Binding an aromatic surface with a charged rim on a DUF1905 protein

A surface of aromatic rings bordered by charged side chains poses a double problem: a binder must cover the rings, yet offer partners to the polar groups it shields from water. The target here, a DUF1905 domain-containing protein from Alphaproteobacteria, presents such a site to a minibinder of 84 residues. All structures and effects below come from computational prediction, not measurement.

Target sequence: MDFDQSYEISGEVVLWNFEKGSWHFFVIPSEIADEIKFFNANKLRGFRSLKVKATIGETIFATSIFPDSKSGGYFLPLKASVRKSENIVAGDIIMVQLSL

Starting binder: QAEIDAADEALDQEGKFSSEEERLLEELIAAFIAVGQGDLSPRLIRRIRRLARRIRRSGAAVFEALFRQLIRLARRAARRRANQ

Structure prediction before any mutation:
Amino acid sequence: MDFDQSYEISGEVVLWNFEKGSWHFFVIPSEIADEIKFFNANKLRGFRSLKVKATIGETIFATSIFPDSKSGGYFLPLKASVRKSENIVAGDIIMVQLSL
Amino acid sequence: QAEIDAADEALDQEGKFSSEEERLLEELIAAFIAVGQGDLSPRLIRRIRRLARRIRRSGAAVFEALFRQLIRLARRAARRRANQ
């Protein structure tokens, strides 16, 4: 997979609980999301998601980012293995490097 | 034994998914976000109903578990709207 752009983003980790599970999302602010959308409009998938490579500390993983229609930003899901490796909990402010 | 988090299980399996399963997961996550932010539009409901059929065809228990949670979230949101 070739990645054309790289972004360094500081943002909050939020928790979305449901009955038997939760989504942990890293929140990408709207200013950065607008830039991402502008340069990657040709790569949009269903529900306007984008495939990305994320780096947090020493951990690199592939995932997708999803529009946050309320803020105009993106949500980046943080799977359990990544959270464990980097000691991430909801409420943390973390630095994420995205490659698209 | 601790109950398995369907979202974490699905994301941990993502690298093993076919292209079709990957798309199902993406659509499920997008639907969770939309419902969680208050979207109960007929368009979203129709997309969710189409997901039900695709999930049955996949045969993957993790998608069935996530879908059940999505439906419960949608029902809760609908009840909250009715109680305004």

Binder helix 2 lays Ile29, Phe32 and Ile33 across target Trp16, Phe18, Trp23, Phe25, Phe66 and Phe75, all on strands. Helix 1 reaches the target segment from Pro77 to Arg83, and helix 4 meets the target loop containing Glu19 and Lys20. Each step mutates the incumbent, the best binder so far, and is judged against it. Mutations are carried forward only where stated.

Step 1. The mutations p.Glu14Lys and p.Ala30Lys replace a helix 1 glutamate that grazes target Ala62 and Thr63 and a helix 2 alanine resting on target Phe47. Predicted affinity decreases sharply. Lys14 finds no lasting partner, Lys30 meets target Phe66, and binder Glu26 loses its salt bridge to target Arg45. Added positive charge may suit this basic edge poorly.

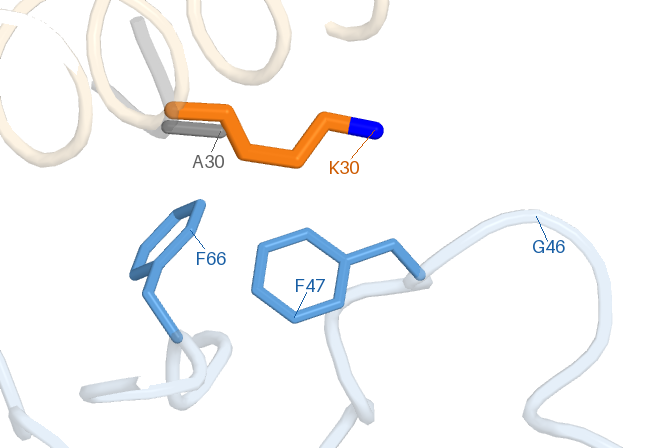
The p.Ala30Lys site beside target Phe47 and Phe66, with the old side chain gray, the new one orange and target residues blue. Each close-up shows one of several predicted models, with close polar atoms joined by dashes; the text counts only contacts that most of the models share.

Step 2. In helix 2, p.Phe32Met removes a ring lying against target Phe18 and Trp23, while p.Gly36Ala enlarges a residue just brushing target Trp16. The result is a large predicted loss. Ala36 reaches Trp16, but Met32 keeps only Trp23, and binder Ile29 leaves target Phe25. A flexible chain probably fills this space less well than a ring.

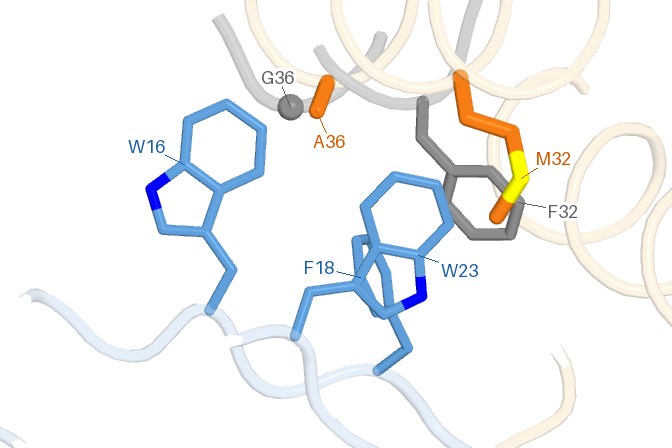
Mutations p.Phe32Met and p.Gly36Ala with target Trp16, Phe18 and Trp23.

Step 3. Asp8 in helix 1 touches target Ala80 and pairs with Arg83; Arg47 in helix 3 leans on target Phe47. With p.Asp8Gln and p.Arg47Leu, computed binding goes down. Leu47 preserves the ring contact, whereas neutral Gln8 hardly reaches the target, making the missing salt bridge the likelier cause.

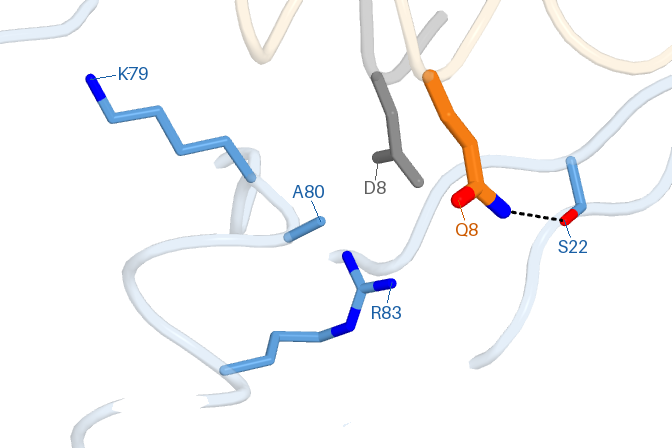
The p.Asp8Gln site near target Ala80 and Arg83.

Step 4. Together, p.Leu11Trp and p.Phe32Trp enlarge a helix 1 leucine touching target Trp23, Pro77 and Lys79, and the phenylalanine beside target Phe18 and Trp23. The pair is computed to be strongly unfavorable. Both tryptophans keep those partners, but binder Glu22 loses its salt bridge to target Lys51, and other rim contacts lapse. The extra bulk may unseat the helices.

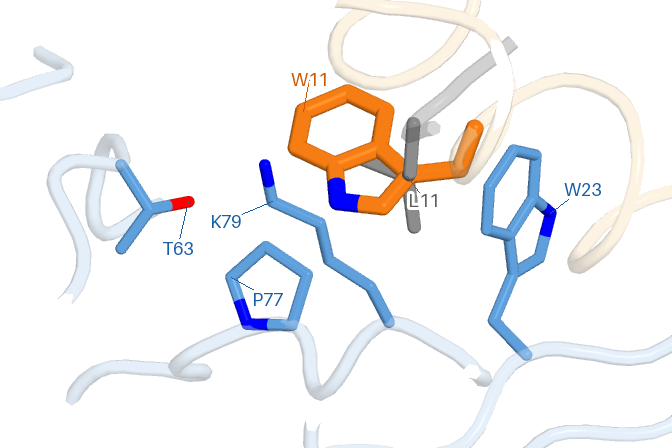
Mutation p.Leu11Trp among target Trp23, Pro77 and Lys79.

Step 5. Here p.Phe32Leu replaces the same ring, and p.Gln69Tyr alters a helix 4 residue that touches target Phe18 and Lys20 and hydrogen-bonds to the backbone of Glu19 and Lys20. Computed binding goes down steeply. Leu32 lacks the Phe18 contact, Tyr69 lets go of Lys20, and binder Ile29 again leaves target Phe25. Either mutation could be responsible.

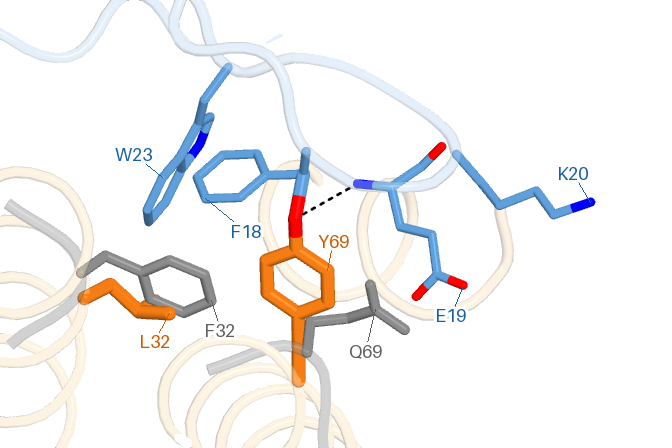
Mutations p.Gln69Tyr and p.Phe32Leu with target Phe18, Glu19, Lys20 and Trp23.

Step 6. Asp12 in helix 1 only skims target Lys79, Ala80 and Ser81. Combining p.Asp12Glu with p.Gln69Glu, at the loop contact just described, is predicted to improve binding, and both enter the incumbent. Glu12 lies against Lys79 and hydrogen-bonds to the backbone of Ala80 and Ser81 and to the Ser81 side chain. Binder Glu69 keeps the backbone bond to target Lys20 but sits near the like-charged Glu19. The extra methylene at position 12 plausibly supplies useful reach, although neither mutation is tested alone.

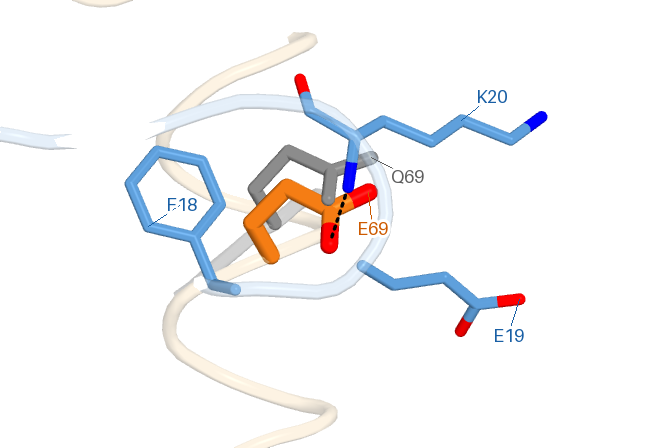
The p.Gln69Glu site beside target Phe18, Glu19 and Lys20.

Step 7. The helix 2 mutations p.Ala31Leu and p.Phe32Leu change an alanine with no regular target partner and the ring against target Phe18 and Trp23. A large predicted loss follows. Leu31 stays unengaged and Leu32 touches both rings, yet binder Ile29 separates from target Phe25. This suggests that Phe32 also helps position its neighbors.

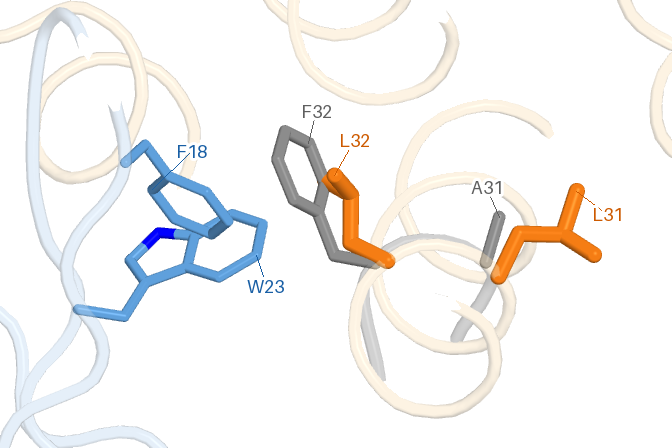
Mutations p.Phe32Leu and p.Ala31Leu with target Phe18 and Trp23.

Step 8. Next, p.Glu12Arg reverses the charge bonded to target Ala80 and Ser81, and p.Phe32Ile puts a branched chain beside target Phe18 and Trp23. Predicted affinity decreases greatly. Arg12 forms none of the glutamate's hydrogen bonds. Ile32 retains both partners, but binder Ile29 loses target Phe25, so both sites probably suffer.

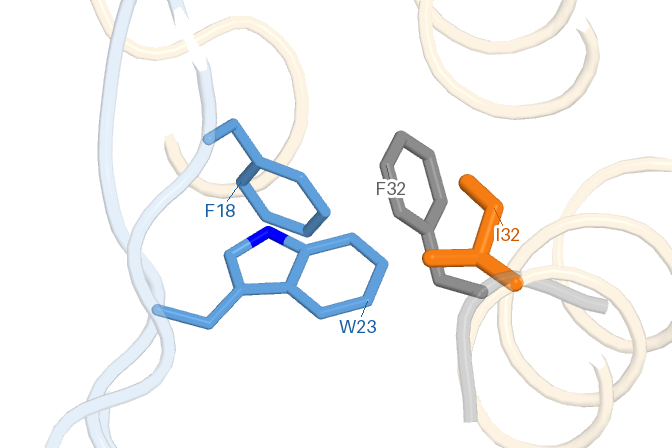
Mutation p.Phe32Ile facing target Phe18 and Trp23.

Step 9. Binder Ile33 nests among target Trp16, Phe25, Phe66 and Phe75, while binder Arg47 contacts target Phe47. Introducing p.Ile33Lys and p.Arg47Tyr is predicted to impair binding severely. The complex cannot be modelled reliably, so no new contacts can be assigned. Burying a lysine charge among aromatic rings is a likely cause on chemical grounds alone.

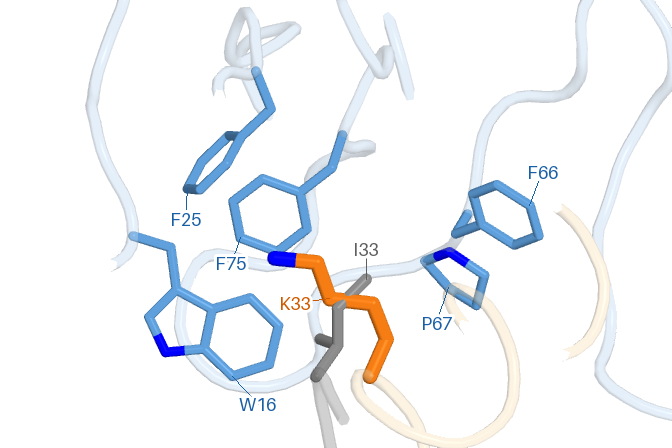
The p.Ile33Lys site with target Trp16, Phe25, Phe66 and Phe75.

Step 10. The reversion p.Glu12Asp shortens the acid bonded to target Ala80 and Ser81, and accompanies p.Phe32Leu at target Phe18 and Trp23. Computed binding goes down markedly. Asp12 holds only the Ser81 side chain, and although Leu32 meets both rings, binder Ile29 parts from target Phe25. Shorter reach and looser packing may both contribute.

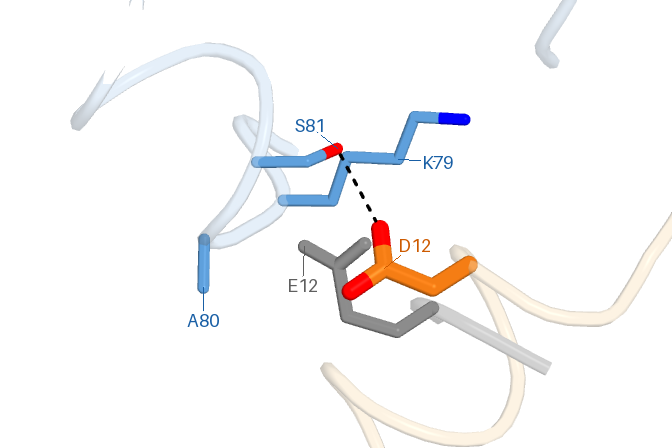
Mutation p.Glu12Asp near target Lys79, Ala80 and Ser81.

Step 11. Glu26 in helix 2 pairs with target Arg45, hydrogen-bonds to Ser64 and touches Phe66; binder Glu69 lies against target Phe18 and Lys20. The reversals p.Glu26Arg and p.Glu69Arg are computed to be highly unfavorable. Arg26 forfeits the salt bridge and approaches target Lys51, where repulsion is likely. Arg69 keeps its backbone bond to Lys20 but leaves Phe18.

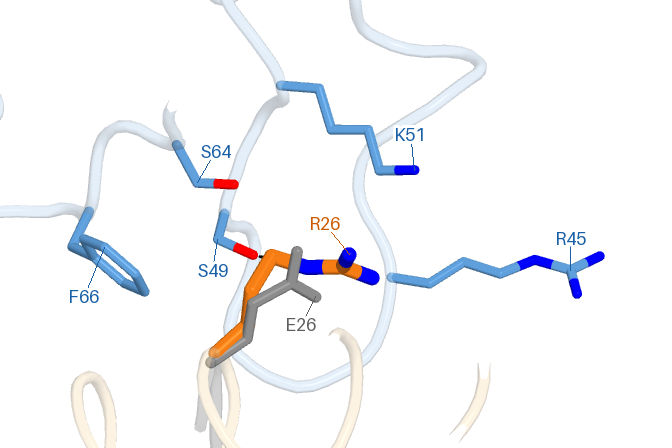
Mutation p.Glu26Arg among target Arg45, Lys51, Ser64 and Phe66.

Step 12. With p.Glu12Tyr and p.Glu22Asp, the changes fall on the acid bonded to target Ala80 and Ser81 and the helix 2 acid paired with target Lys51. The predicted loss is large. Tyr12 touches its neighbors without hydrogen bonding, and Asp22 has no persistent contact. Packing alone apparently cannot replace these polar interactions.

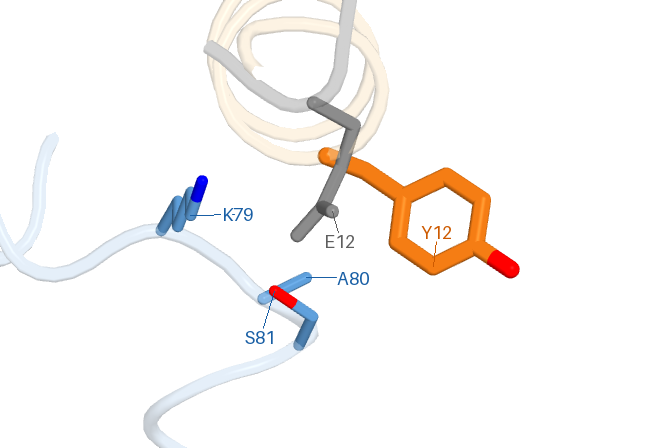
The p.Glu12Tyr site with target Lys79, Ala80 and Ser81.

Step 13. The mutations p.Asp8Tyr and p.Glu26Ala replace the acids paired with target Arg83 and Arg45, respectively. Predicted affinity decreases substantially. Tyr8 moves onto target Trp23 and Pro77 through Lys79, binder Leu11 loses Trp23, and Ala26 makes only glancing contacts. The new packing seems a poor exchange for the salt bridges.

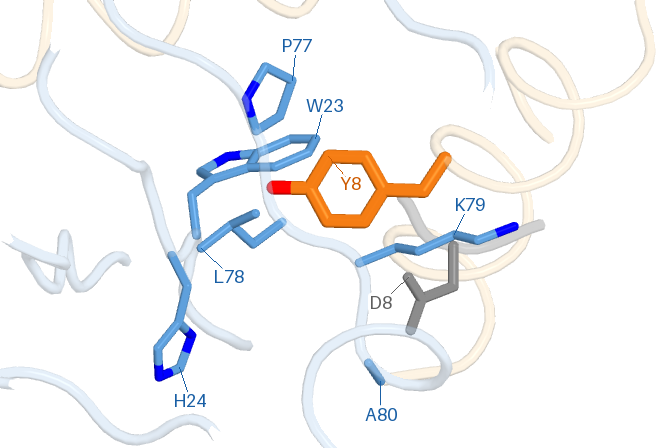
Mutation p.Asp8Tyr near target Trp23, Pro77, Leu78 and Lys79, with the old binder superposed on the new pose.

Step 14. In helix 2, p.Glu22Ser removes the partner of target Lys51, and p.Glu26Asp shortens the acid contacting target Arg45, Ser64 and Phe66. Computed binding goes up, and the incumbent takes both mutations. Binder Ser22 hydrogen-bonds to Arg45, while Asp26 keeps its salt bridge and Ser64 bond and adds a bond to target Ser49. Binder Glu14 also bonds to target Thr63. The shorter pair probably fits this polar patch more closely.

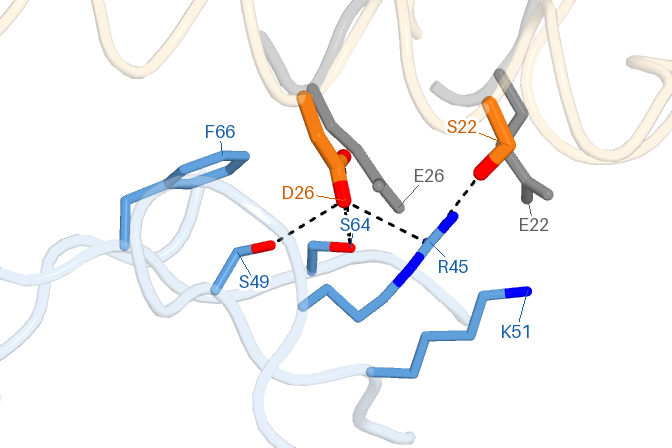
Mutations p.Glu26Asp and p.Glu22Ser with target Arg45, Ser49, Lys51 and Ser64.

Step 15. Asp5, in the loop before helix 1, touches target Gly21 and bonds to the backbone of target Ser22; binder Gly36 grazes target Trp16. The combination of p.Asp5Thr and p.Gly36Ala gives a predicted loss. Ala36 gains contact with Trp16, but Thr5 lacks the backbone bond and binder Ala7 leaves target Phe18, which may outweigh it.

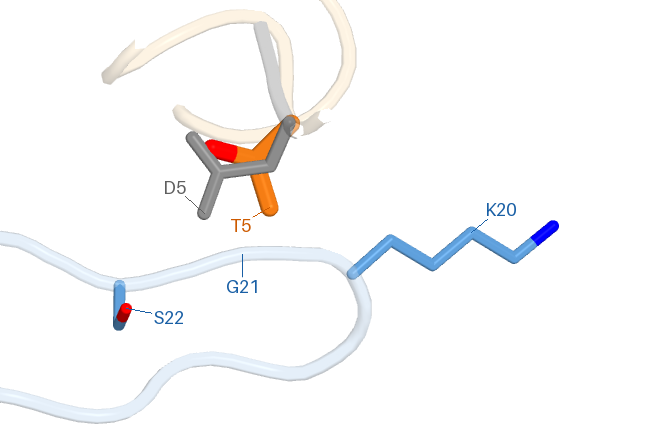
The p.Asp5Thr site beside target Lys20, Gly21 and Ser22.

Step 16. The helix 2 pair p.Arg23Thr and p.Glu27Trp replaces a positive charge near target Arg45 and an acid resting on target Phe47. Predicted affinity is essentially unchanged, so the incumbent stays. Thr23 hydrogen-bonds to Arg45, and Trp27 lies against Phe47. These contacts do not explain the absence of a gain.

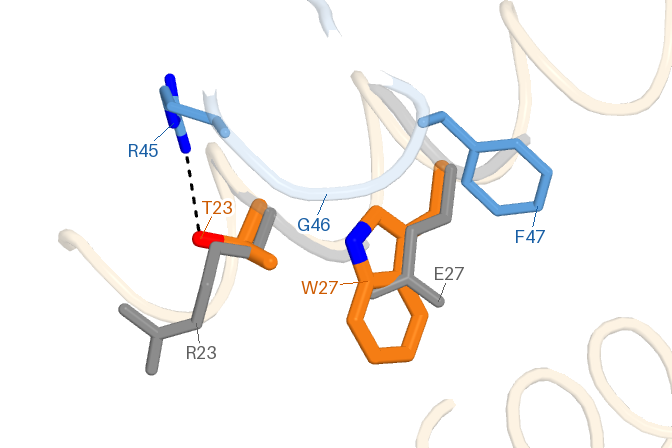
Mutations p.Glu27Trp and p.Arg23Thr near target Arg45 and Phe47.

Step 17. Here p.Leu11Gln makes the residue against target Trp23, Pro77 and Lys79 polar, and p.Ile33Phe enlarges the one among target Trp16, Phe25, Phe66 and Phe75. The pair is predicted to impair binding greatly. Phe33 adds Trp23 to its partners, but Gln11 loses Pro77, and helix 1 loses hydrogen bonds to target Ala80 and Thr63. Either crowding or weaker hydrophobic anchoring could shift that helix.

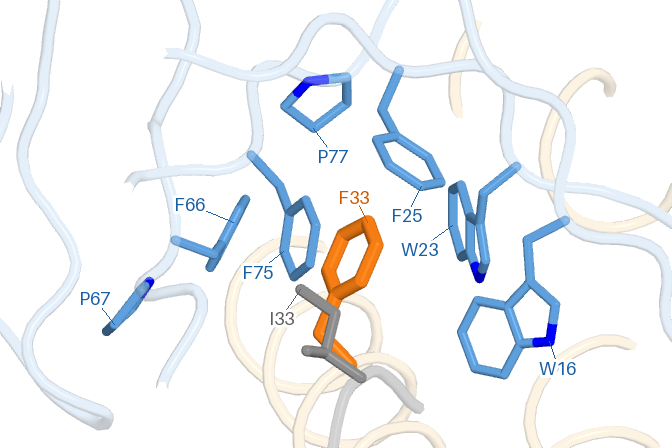
Mutation p.Ile33Phe among target Trp16, Trp23, Phe25, Phe66 and Phe75.

Step 18. The mutations p.Leu11Tyr and p.Asp26Ser alter the same leucine and the acid linking target Arg45, Ser49 and Ser64. Computed binding goes down sharply. Tyr11 misses target Pro77, and Ser26 retains only contact with target Phe66. Loss of the polar network probably compounds a poorer fit in helix 1.

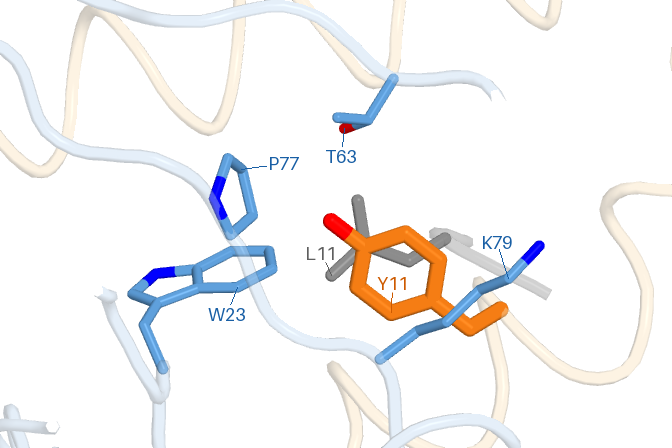
The p.Leu11Tyr site with target Trp23, Pro77 and Lys79.

The best design is the incumbent from step 14, carrying p.Asp12Glu, p.Glu22Ser, p.Glu26Asp and p.Gln69Glu. It shows a large predicted gain over the start, and its interface is modelled with confidence.

Final binder: QAEIDAADEALEQEGKFSSEESRLLDELIAAFIAVGQGDLSPRLIRRIRRLARRIRRSGAAVFEALFRELIRLARRAARRRANQ

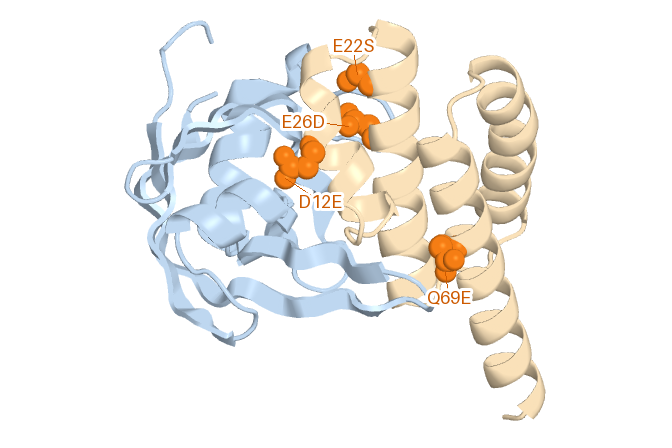
The final complex, with the target pale blue, the binder pale orange and side chains that differ from the start as orange spheres.

The predictions favor a closely fitted hydrophobic center on the binder: Leu11 against target Trp23 and Pro77, Ile29 and Ile33 among the target's rings, and Phe32 against target Phe18 and Trp23. Every variant replacing Leu11, Phe32 or Ile33 shows a large predicted loss, though each carries a second mutation. The case for Ile29 rests on its contacts alone.

At the rim, they favor acids of suitable length: binder Asp8 for target Arg83, the longer Glu12 for the target backbone at Ala80 and Ser81, and the shorter Asp26, accompanied by binder Ser22, for target Arg45, Ser49 and Ser64. Binder Asp5 and Glu69 supply further hydrogen bonds to the target backbone. The predictions argue against charge or extra bulk in the center, positive residues at binder positions 12, 26 and 30, and trading the rim's polar bonds for aromatic packing.